The binder covers a largely acidic surface of an HTH cro/C1-type domain-containing protein. Helices rich in glutamate and aspartate form much of this surface, and nonpolar side chains are exposed between the charges and along the neighboring loops.

Target sequence: MIIKPIKSEQDYEKALERLEVIFDSAENTKEGDEADILSMLIDNYENQHYPIEAPDPIEAIKIRMEEMNLKQKDLVGIIGGKSRVSEILNKKKRLTVDMIRELERVLHISASVLVNNYQLSK

Starting sequence of the 94-residue minibinder: SEREKFDRKVAIESLENIIEVLEESGLDKIEGTLKRAKKTLSLTKKGEITIQEITIAFQLLIKMITRLFEKEGKELPVKLQRTFIRIYLTFFDR

Structure prediction before any mutation:
């Protein structure tokens, strides 16, 4: 097993190709150990160069509502009246800090996701 | 725990969506990505993989799949876009 750092996109692509070949290797074998180490190296490179970005806050809210079988009306009284809820979900107005706190509590979406920027529709 | 049961359910559903979309995609060079998704699914169903290991697998799968669609000049299908958000909220937003 030869361990090399991933310093370039070419190194990264070769690492991905190698991992595909040895992915199924049994635990506690030379190739299994190599796959584990290679996965760590690939993860490190990807976190530096291709970080997974937090999702659009409004889409996150909608998806969590679907999972919880909640409708727009179920947010009334939590983040405002009917008009306010509609304006938020249609990106007519931005989330306030108070709304973020309530949505984090109700939908279990962290504030770090809900504070992300997004373009208003109007 | 109930939380772990939910997390595993989301993982299974998300992996099934990933596999379905990849198999129907017509993209080149999906074999390794598909194999990784299928292996993770099998281990998740058997309870032979931890939530942390599932999380790592999703981090790699999302990046691999995104690169596959980008190399082909194709947009990520809406079904996968929504699946990736669900994965993020369940496994990355901790």
């Amino acid at each position: 097993m030869i361990i090399k750092p991933i310093k370039s996109e070419q190194d990264y692509e070769k690492a991905l190709e190698r991992l595909e070949v040895i992915f199924d290797s049994a635990e506690n074998t030379k190739e299994g150990d190599e796959a584990d180490i290679l996965s760590m190296l690939i993860d490190n490179y990807e976190n530096q160069h291709y970080p997974i970005e937090a999702p659009d806050p409004i889409e996150a809210i909608k998806i969590r509502m679907e999972e919880m079988n909640l409708k727009q009306k179920d947010l009334v009284g939590i983040i405002g009246g009917k008009s306010r809820v509609s304006e938020i979900l249609n990106k007519k107005k931005r989330l306030t800090v108070d709304m973020i706190r309530e949505l984090e509590r109700v939908l279990h979406i962290s504030a770090s996701v809900l504070v992300n920027n997004y373009q208003l529709s109007k | 725990s109930e939380r772990e049961k939910f997390d595993r359910k989301v993982a299974i559903e998300s992996l099934e969506n990933i596999i379905e979309v990849l198999e129907e995609s017509g993209l080149d060079k999906i074999e390794g990505t598909l194999k990784r998704a299928k292996k993770t699914l099998s281990l998740t169903k058997k309870g032979e993989i931890t939530i942390q290991e599932i999380t790592i697998a999703f981090q790699l799968l999302i990046k691999m799949i995104t690169r596959l669609f980008e190399k082909e000049g194709k947009e990520l299908p809406v079904k996968l876009q929504r699946t990736f958000i669900r994965i993020y909220l369940t496994f990355f937003d901790r």

The binder meets the target mainly through its helices 2, 3 and 4. All structures and effects described here come from computation, not from experiment. Each mutant is built on and compared with the parent sequence, the best design up to that point.

## Mutant 1: Arg36Leu and Leu60Arg

Binder Arg36, in helix 2, rests against target Phe23, while binder Leu60, in helix 3, only grazes target Ile42 and Glu46. The complex bearing Arg36Leu and Leu60Arg is predicted to be tighter than that of the starting sequence.

Leu36 keeps the contact with target Phe23, Arg60 forms a salt bridge with target Asp43, and binder Lys71 gains one with target Glu13. Leucine plausibly suits the aromatic ring and arginine the acidic patch, but their contributions cannot be separated. Both edits enter the parent sequence.

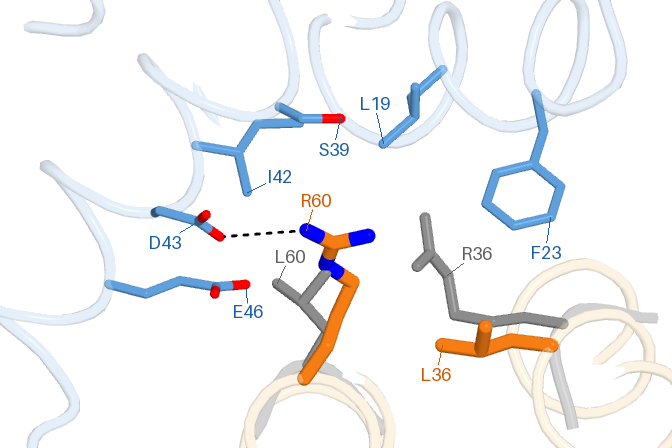
Leu60Arg and Arg36Leu are shown with old side chains in gray, new ones in orange, and target residues including Phe23 and Asp43 in blue. Each close-up shows one of several predicted models, with close polar atoms joined by dashes; the text goes by what most predictions agree on, which may be fewer bonds.

## Mutant 2: Arg86Gln

Binder Arg86, in helix 4, touches target Ile63 and forms a salt bridge with target Glu67. Modeled here is Arg86Gln, which appears to leave binding unaffected.

Glutamine touches both target residues and hydrogen-bonds to Glu67, which may compensate for the lost charge pair. The edit is not kept.

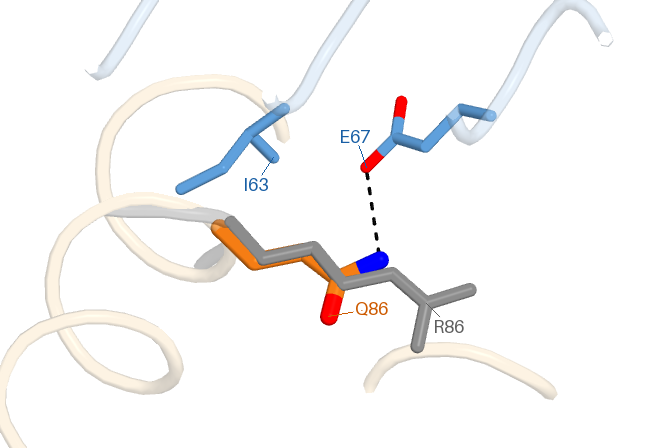
Arg86Gln is shown beside target Ile63 and Glu67.

## Mutant 3: Arg60Phe and Arg67Val

In binder helix 3, Arg60 pairs with target Asp43, and Arg67 pairs with target Glu9 and Glu13 while lying against Tyr12. The Arg60Phe and Arg67Val variant behaves in the prediction as a compromised binder.

Phe60 settles against target Leu19, Ser39 and Ile42, and Val67 against target Tyr50. The salt bridges of both arginines disappear, as does that between binder Lys35 and target Asp24. The new packing probably cannot replace this charge pairing, although either edit could dominate the loss. Neither is kept.

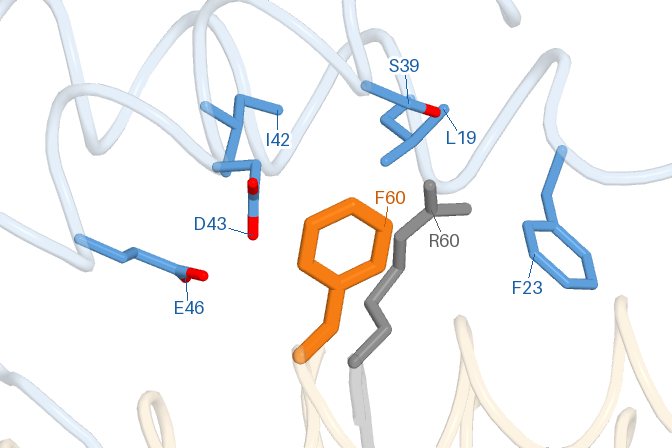
Arg60Phe is shown among target residues including Leu19, Ser39, Ile42 and Asp43.

## Mutant 4: Met64Arg

Binder Met64, in helix 3, has no steady target contact in the parent sequence. In the model, the Met64Arg mutant looks like an improvement.

The arginine lies against target Leu16 and Glu46 and forms a salt bridge with the latter. Binder Lys35 also trades its salt bridge with target Asp24 for a hydrogen bond to the backbone of target Glu20. The gain likely comes from a long, positive side chain that offers both packing and charge pairing. Met64Arg joins the parent sequence.

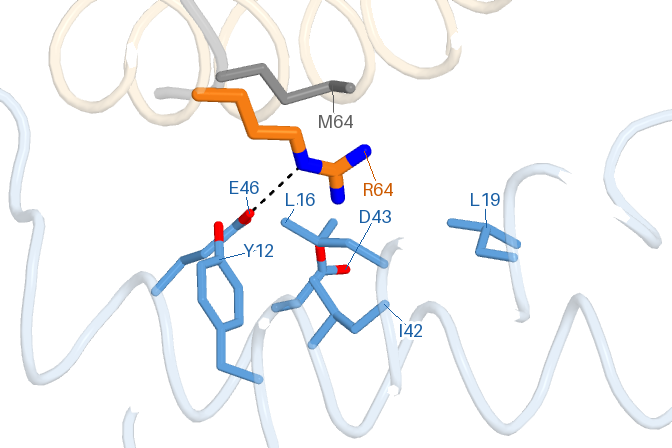
Met64Arg is shown with target residues including Leu16, Asp43 and Glu46.

## Mutant 5: Leu89Ser

Binder Leu89, in helix 4, touches target Ala60 and Ile109, and its backbone hydrogen-bonds to target Arg64. The complex bearing Leu89Ser is expected to be about as tight as that of the parent sequence.

Serine keeps the contact with target Ile109 and hydrogen-bonds through its backbone to target Ser110, while binder Asp93 loses its bonds to that residue. Binder helix 1 also gains contacts with target Arg64, Met68 and His108. These shifts may offset one another, and the edit is not kept.

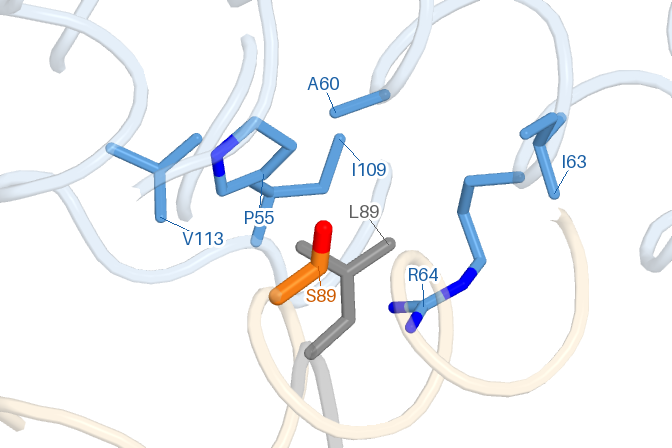
Leu89Ser is shown with target residues including Ala60, Arg64 and Ile109.

## Mutant 6: Asp93Thr

Binder Asp93, in the C-terminal loop, hydrogen-bonds to the side chain and backbone of target Ser110. When Asp93Thr is modeled, binding appears unchanged.

Threonine still touches target Ser110, without the hydrogen bonds. Such bonds may bring little net benefit when water can satisfy the same groups, or new contacts from binder Tyr88 and Leu89 to target Val113 may compensate. The parent sequence retains Asp93.

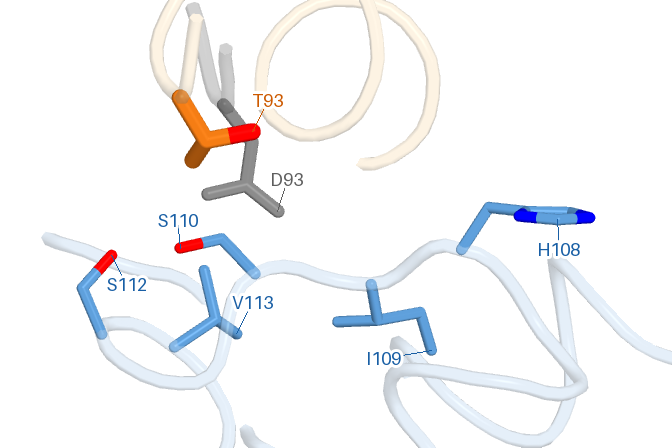
Asp93Thr is shown with target residues including Ile109, Ser110 and Val113.

## Mutant 7: Arg64Met and Ile85Leu

Binder Arg64 engages target Leu16 and Glu46, and binder Ile85, in helix 4, sits among target Pro55, Glu59, Ala60 and Ile63. The Arg64Met and Ile85Leu variant is computed to be a severely compromised binder.

Methionine touches target Leu16 but cannot pair with Glu46, which binder Arg60 takes up instead. Leu85 keeps the same neighbors as isoleucine. Elsewhere, the losses include the hydrogen bond from binder Arg67 to target Tyr50. Reversing the favorable edit of mutant 4 probably explains part of the drop, and the different branching of leucine may add to it. Both edits are discarded.

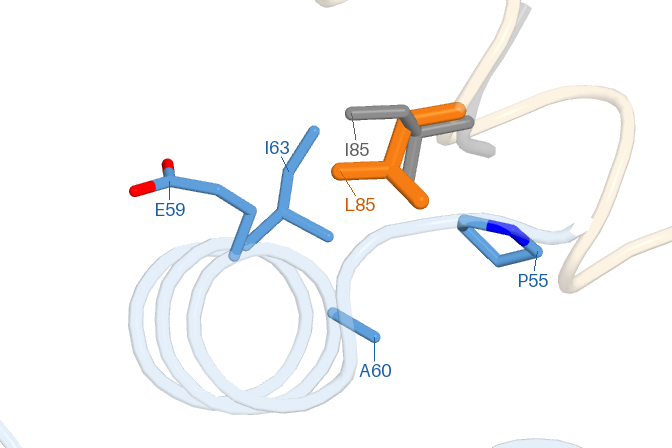
Ile85Leu is shown among target Pro55, Glu59, Ala60 and Ile63.

## Mutant 8: Lys39Arg and Arg86Met

Binder Lys39, in helix 2, leans on target Phe23, and binder Arg86 touches target Ile63 and pairs with Glu67. The Lys39Arg and Arg86Met mutant looks neutral in the prediction.

Arg39 stays on target Phe23 and adds a hydrogen bond to its backbone. Met86 touches target Ile63 and Glu67 without a salt bridge, again suggesting that charge is dispensable at this position. Neither edit is kept.

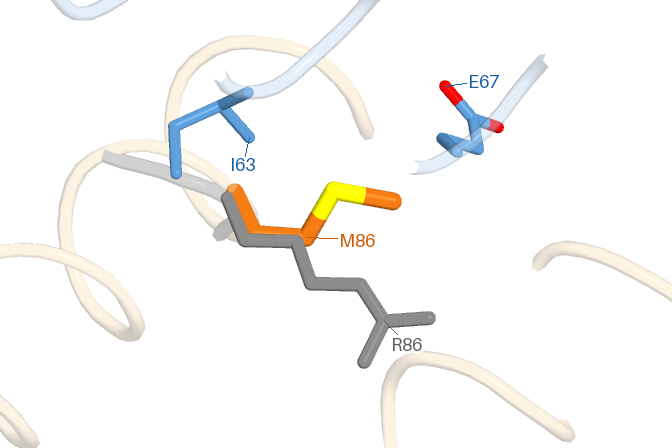
Arg86Met is shown beside target Ile63 and Glu67.

## Mutant 9: Lys9Arg and Val78Glu

Binder Lys9, in helix 1, and Val78, in helix 4, make no steady contact with the target. The complex bearing Lys9Arg and Val78Glu is predicted to be no different in strength from that of the parent sequence.

The new side chains do not engage the target either, which likely explains the result. Neither is carried forward.

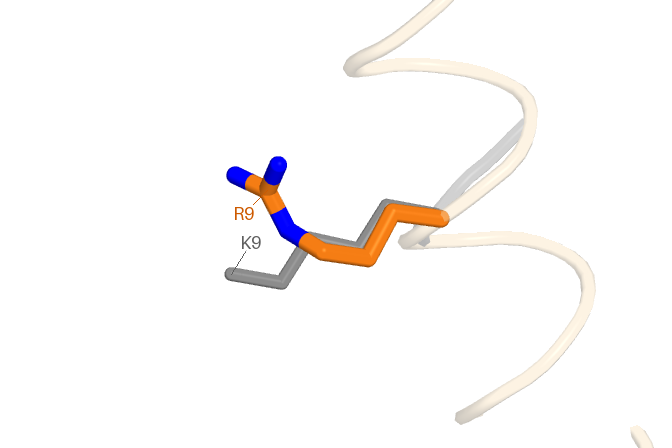
Lys9Arg is shown with no target residue close enough to be drawn.

## Mutant 10: Glu31Leu

Binder Glu31, in helix 2, only brushes target Glu20. The edit modeled here is Glu31Leu, and it appears to leave binding as it is.

Leucine rests against target Glu20 and removes a negative charge from its vicinity, but the site may be too peripheral to matter. The edit is not kept.

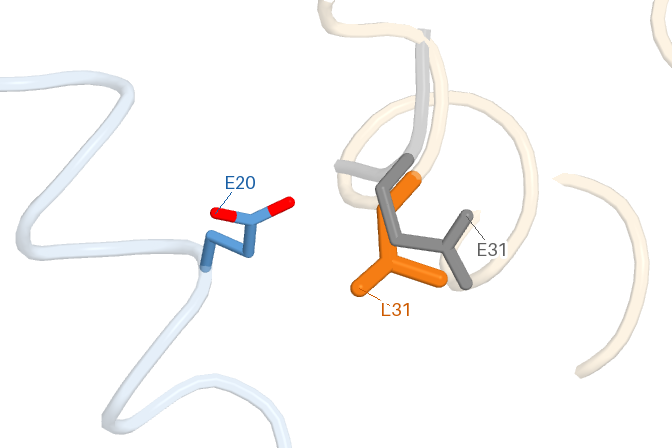
Glu31Leu is shown beside target Glu20.

## Mutant 11: Lys63Tyr and Arg67Leu

In binder helix 3, Lys63 lies along target Glu46, Tyr50 and Ile52 and hydrogen-bonds to Asn47. Binder Arg67 pairs with target Glu9 and Glu13, touches Tyr12 and hydrogen-bonds to Tyr50. The Lys63Tyr and Arg67Leu variant behaves in the model as a much weaker binder.

Tyr63 contacts target Tyr12, Glu46 and Tyr50, whereas Leu67 scarcely reaches target Glu9. Removing two positive charges and their polar bonds from an acidic surface is the likely cause, although the share of each edit is unresolved. Both are discarded.

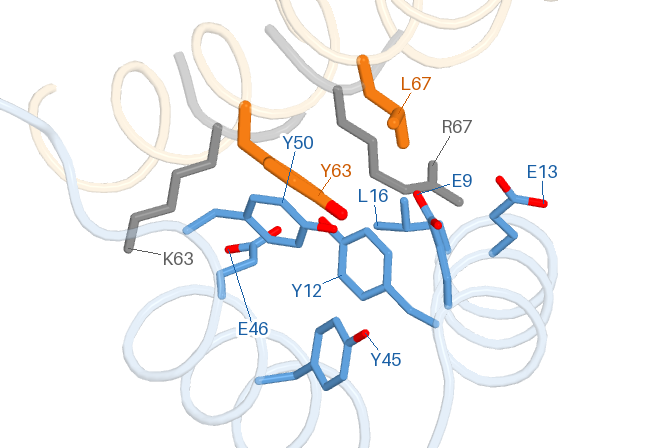
Lys63Tyr and Arg67Leu are shown with target residues including Glu9, Tyr12, Glu13, Glu46 and Tyr50.

## Mutant 12: Ile62Val and Val78Glu

Binder Ile62, in helix 3, touches target Ile52, while binder Val78 has no steady partner on the target. As predicted, the mutant carrying Ile62Val and Val78Glu looks like neither a gain nor a loss.

Val62 still reaches target Ile52 and Glu78 remains unengaged, which probably accounts for the tie. The salt bridge from binder Arg82 to target Glu59 is lost without evident cost. The parent sequence stays unchanged.

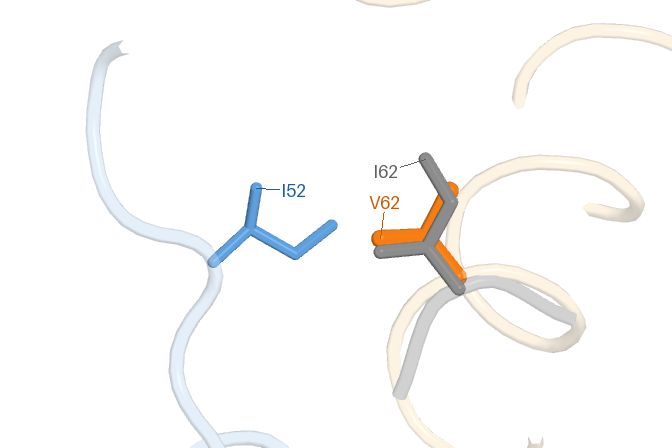
Ile62Val is shown beside target Ile52.

## Mutant 13: Phe6Trp and Arg86Gln

Binder Phe6, in helix 1, makes marginal contact with target Glu67, the salt-bridge partner of binder Arg86. The complex bearing Phe6Trp and Arg86Gln is expected to be about as tight as that of the parent sequence.

Tryptophan lies against target Glu67, and glutamine hydrogen-bonds to the same residue but no longer touches target Ile63. Since Arg86Gln alone is neutral in mutant 2, the larger ring seems to add little. Neither edit is kept.

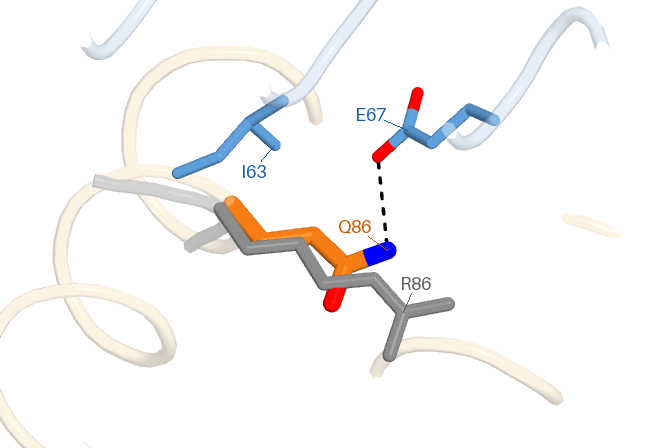
Arg86Gln is shown with target Ile63 and Glu67.

## Mutant 14: Ile85Val

Binder Ile85 sits against target Pro55, Glu59, Ala60 and Ile63. When Ile85Val is modeled, binding appears unaffected.

Valine loses contact with target Glu59 but keeps the nonpolar neighbors. It shares the β-branched shape of isoleucine, which may preserve the fit. The parent sequence retains Ile85.

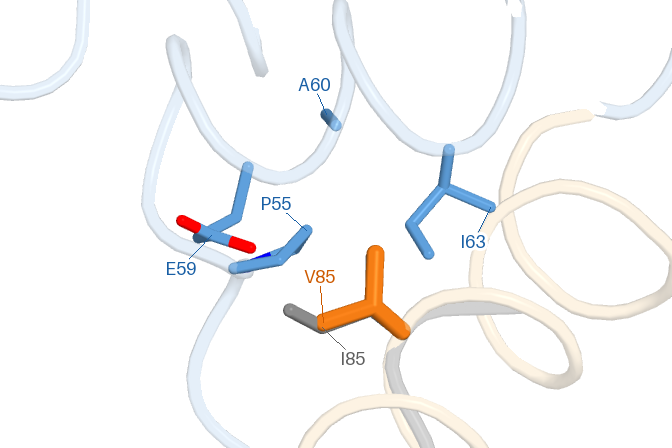
Ile85Val is shown among target Pro55, Glu59, Ala60 and Ile63.

## Mutant 15: Asp7Leu

Binder Asp7, in helix 1, has no lasting contact with the target. Variant Asp7Leu is computed to bind on a par with the parent sequence.

Leucine finds no partner either, suggesting that removing a negative charge outside the contact area does little. The edit is not kept.

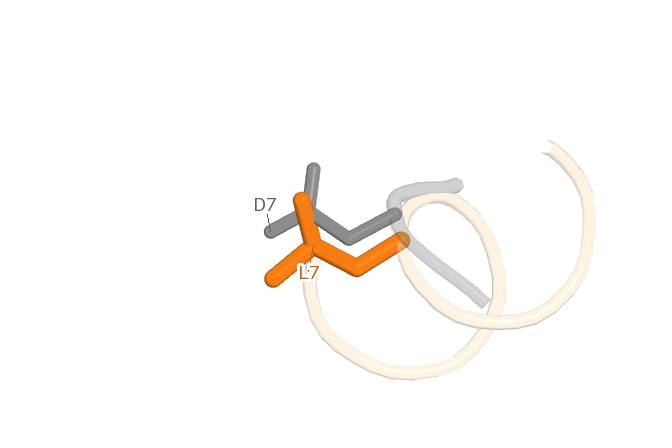
Asp7Leu is shown with no target residue near enough to appear.

## Mutant 16: Ile62Val

Binder Ile62, which touches target Ile52, is now edited on its own. The Ile62Val mutant looks equivalent to the parent sequence in the prediction.

Valine preserves the contact, as in mutant 12, so the extra carbon of isoleucine seems unnecessary. The edit is not carried forward.

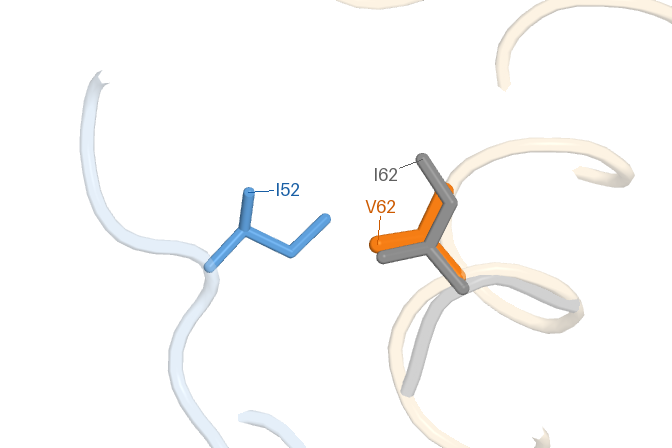
Ile62Val is shown next to target Ile52.

## Mutant 17: Lys63Asn

Binder Lys63 spans target Glu46, Tyr50 and Ile52 and hydrogen-bonds to Asn47. The complex bearing Lys63Asn is predicted to be looser than that of the parent sequence.

Asparagine touches only target Glu46. Binder Gln59 picks up a hydrogen bond to target Asn47, but binder Lys39 and Arg64 lose their packing against target Phe23 and Glu46, respectively. The length and positive charge of lysine probably matter here, a reading consistent with mutant 11. The edit is discarded.

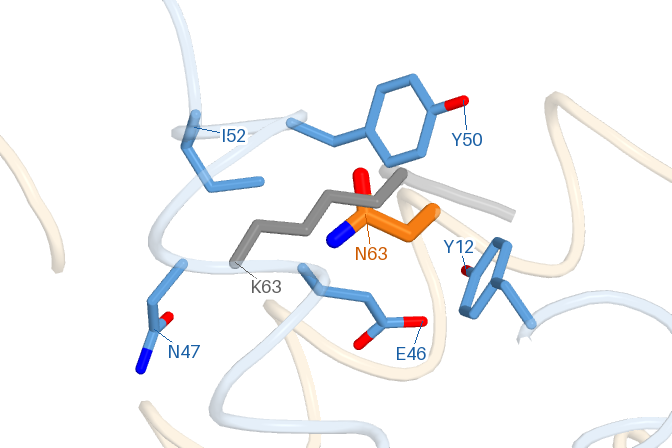
Lys63Asn is shown with target residues including Glu46, Asn47, Tyr50 and Ile52.

## The resulting design

The best design overall is mutant 4, which carries Arg36Leu, Leu60Arg and Met64Arg. It is predicted to bind far better than the starting sequence, and its interface is modeled with confidence.

Final sequence: SEREKFDRKVAIESLENIIEVLEESGLDKIEGTLKLAKKTLSLTKKGEITIQEITIAFQRLIKRITRLFEKEGKELPVKLQRTFIRIYLTFFDR

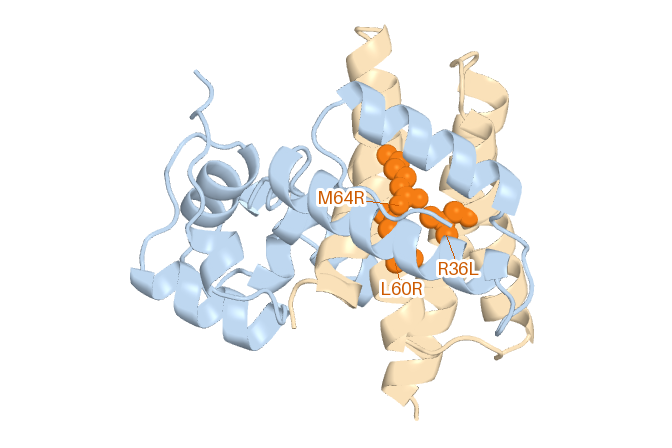
The whole final complex is shown with the target in pale blue, the binder in pale orange, and side chains that differ from the start as orange spheres.

The predictions favor long, positively charged side chains along binder helix 3. Arg60 pairs with target Asp43, Arg64 with target Glu46, and Arg67 with target Glu9 and Glu13, while Lys63 reaches target Asn47. The evidence is clearest for binder Lys63 and Arg64, each tested by a single edit, whereas positions 60 and 67 change only in combination with others.

Nonpolar packing flanks this charged center. Binder Leu36 and the aliphatic stretch of Lys39 cover target Phe23, and binder Ile85, Tyr88 and Phe92 together cover the patch around target Ile52, Pro55 and Ala60. Isoleucine and valine serve about equally at binder positions 62 and 85. Binder positions 86, 89 and 93 tolerate the substitutions tried, and edits outside the contact area bring no predicted gain.

The predictions disfavor replacing the basic residues at binder positions 60, 63, 64 and 67 with uncharged ones, even where the replacement makes new packing contacts. Leucine at binder position 85 also warrants caution, since it appears only in a double mutant predicted to bind far more weakly.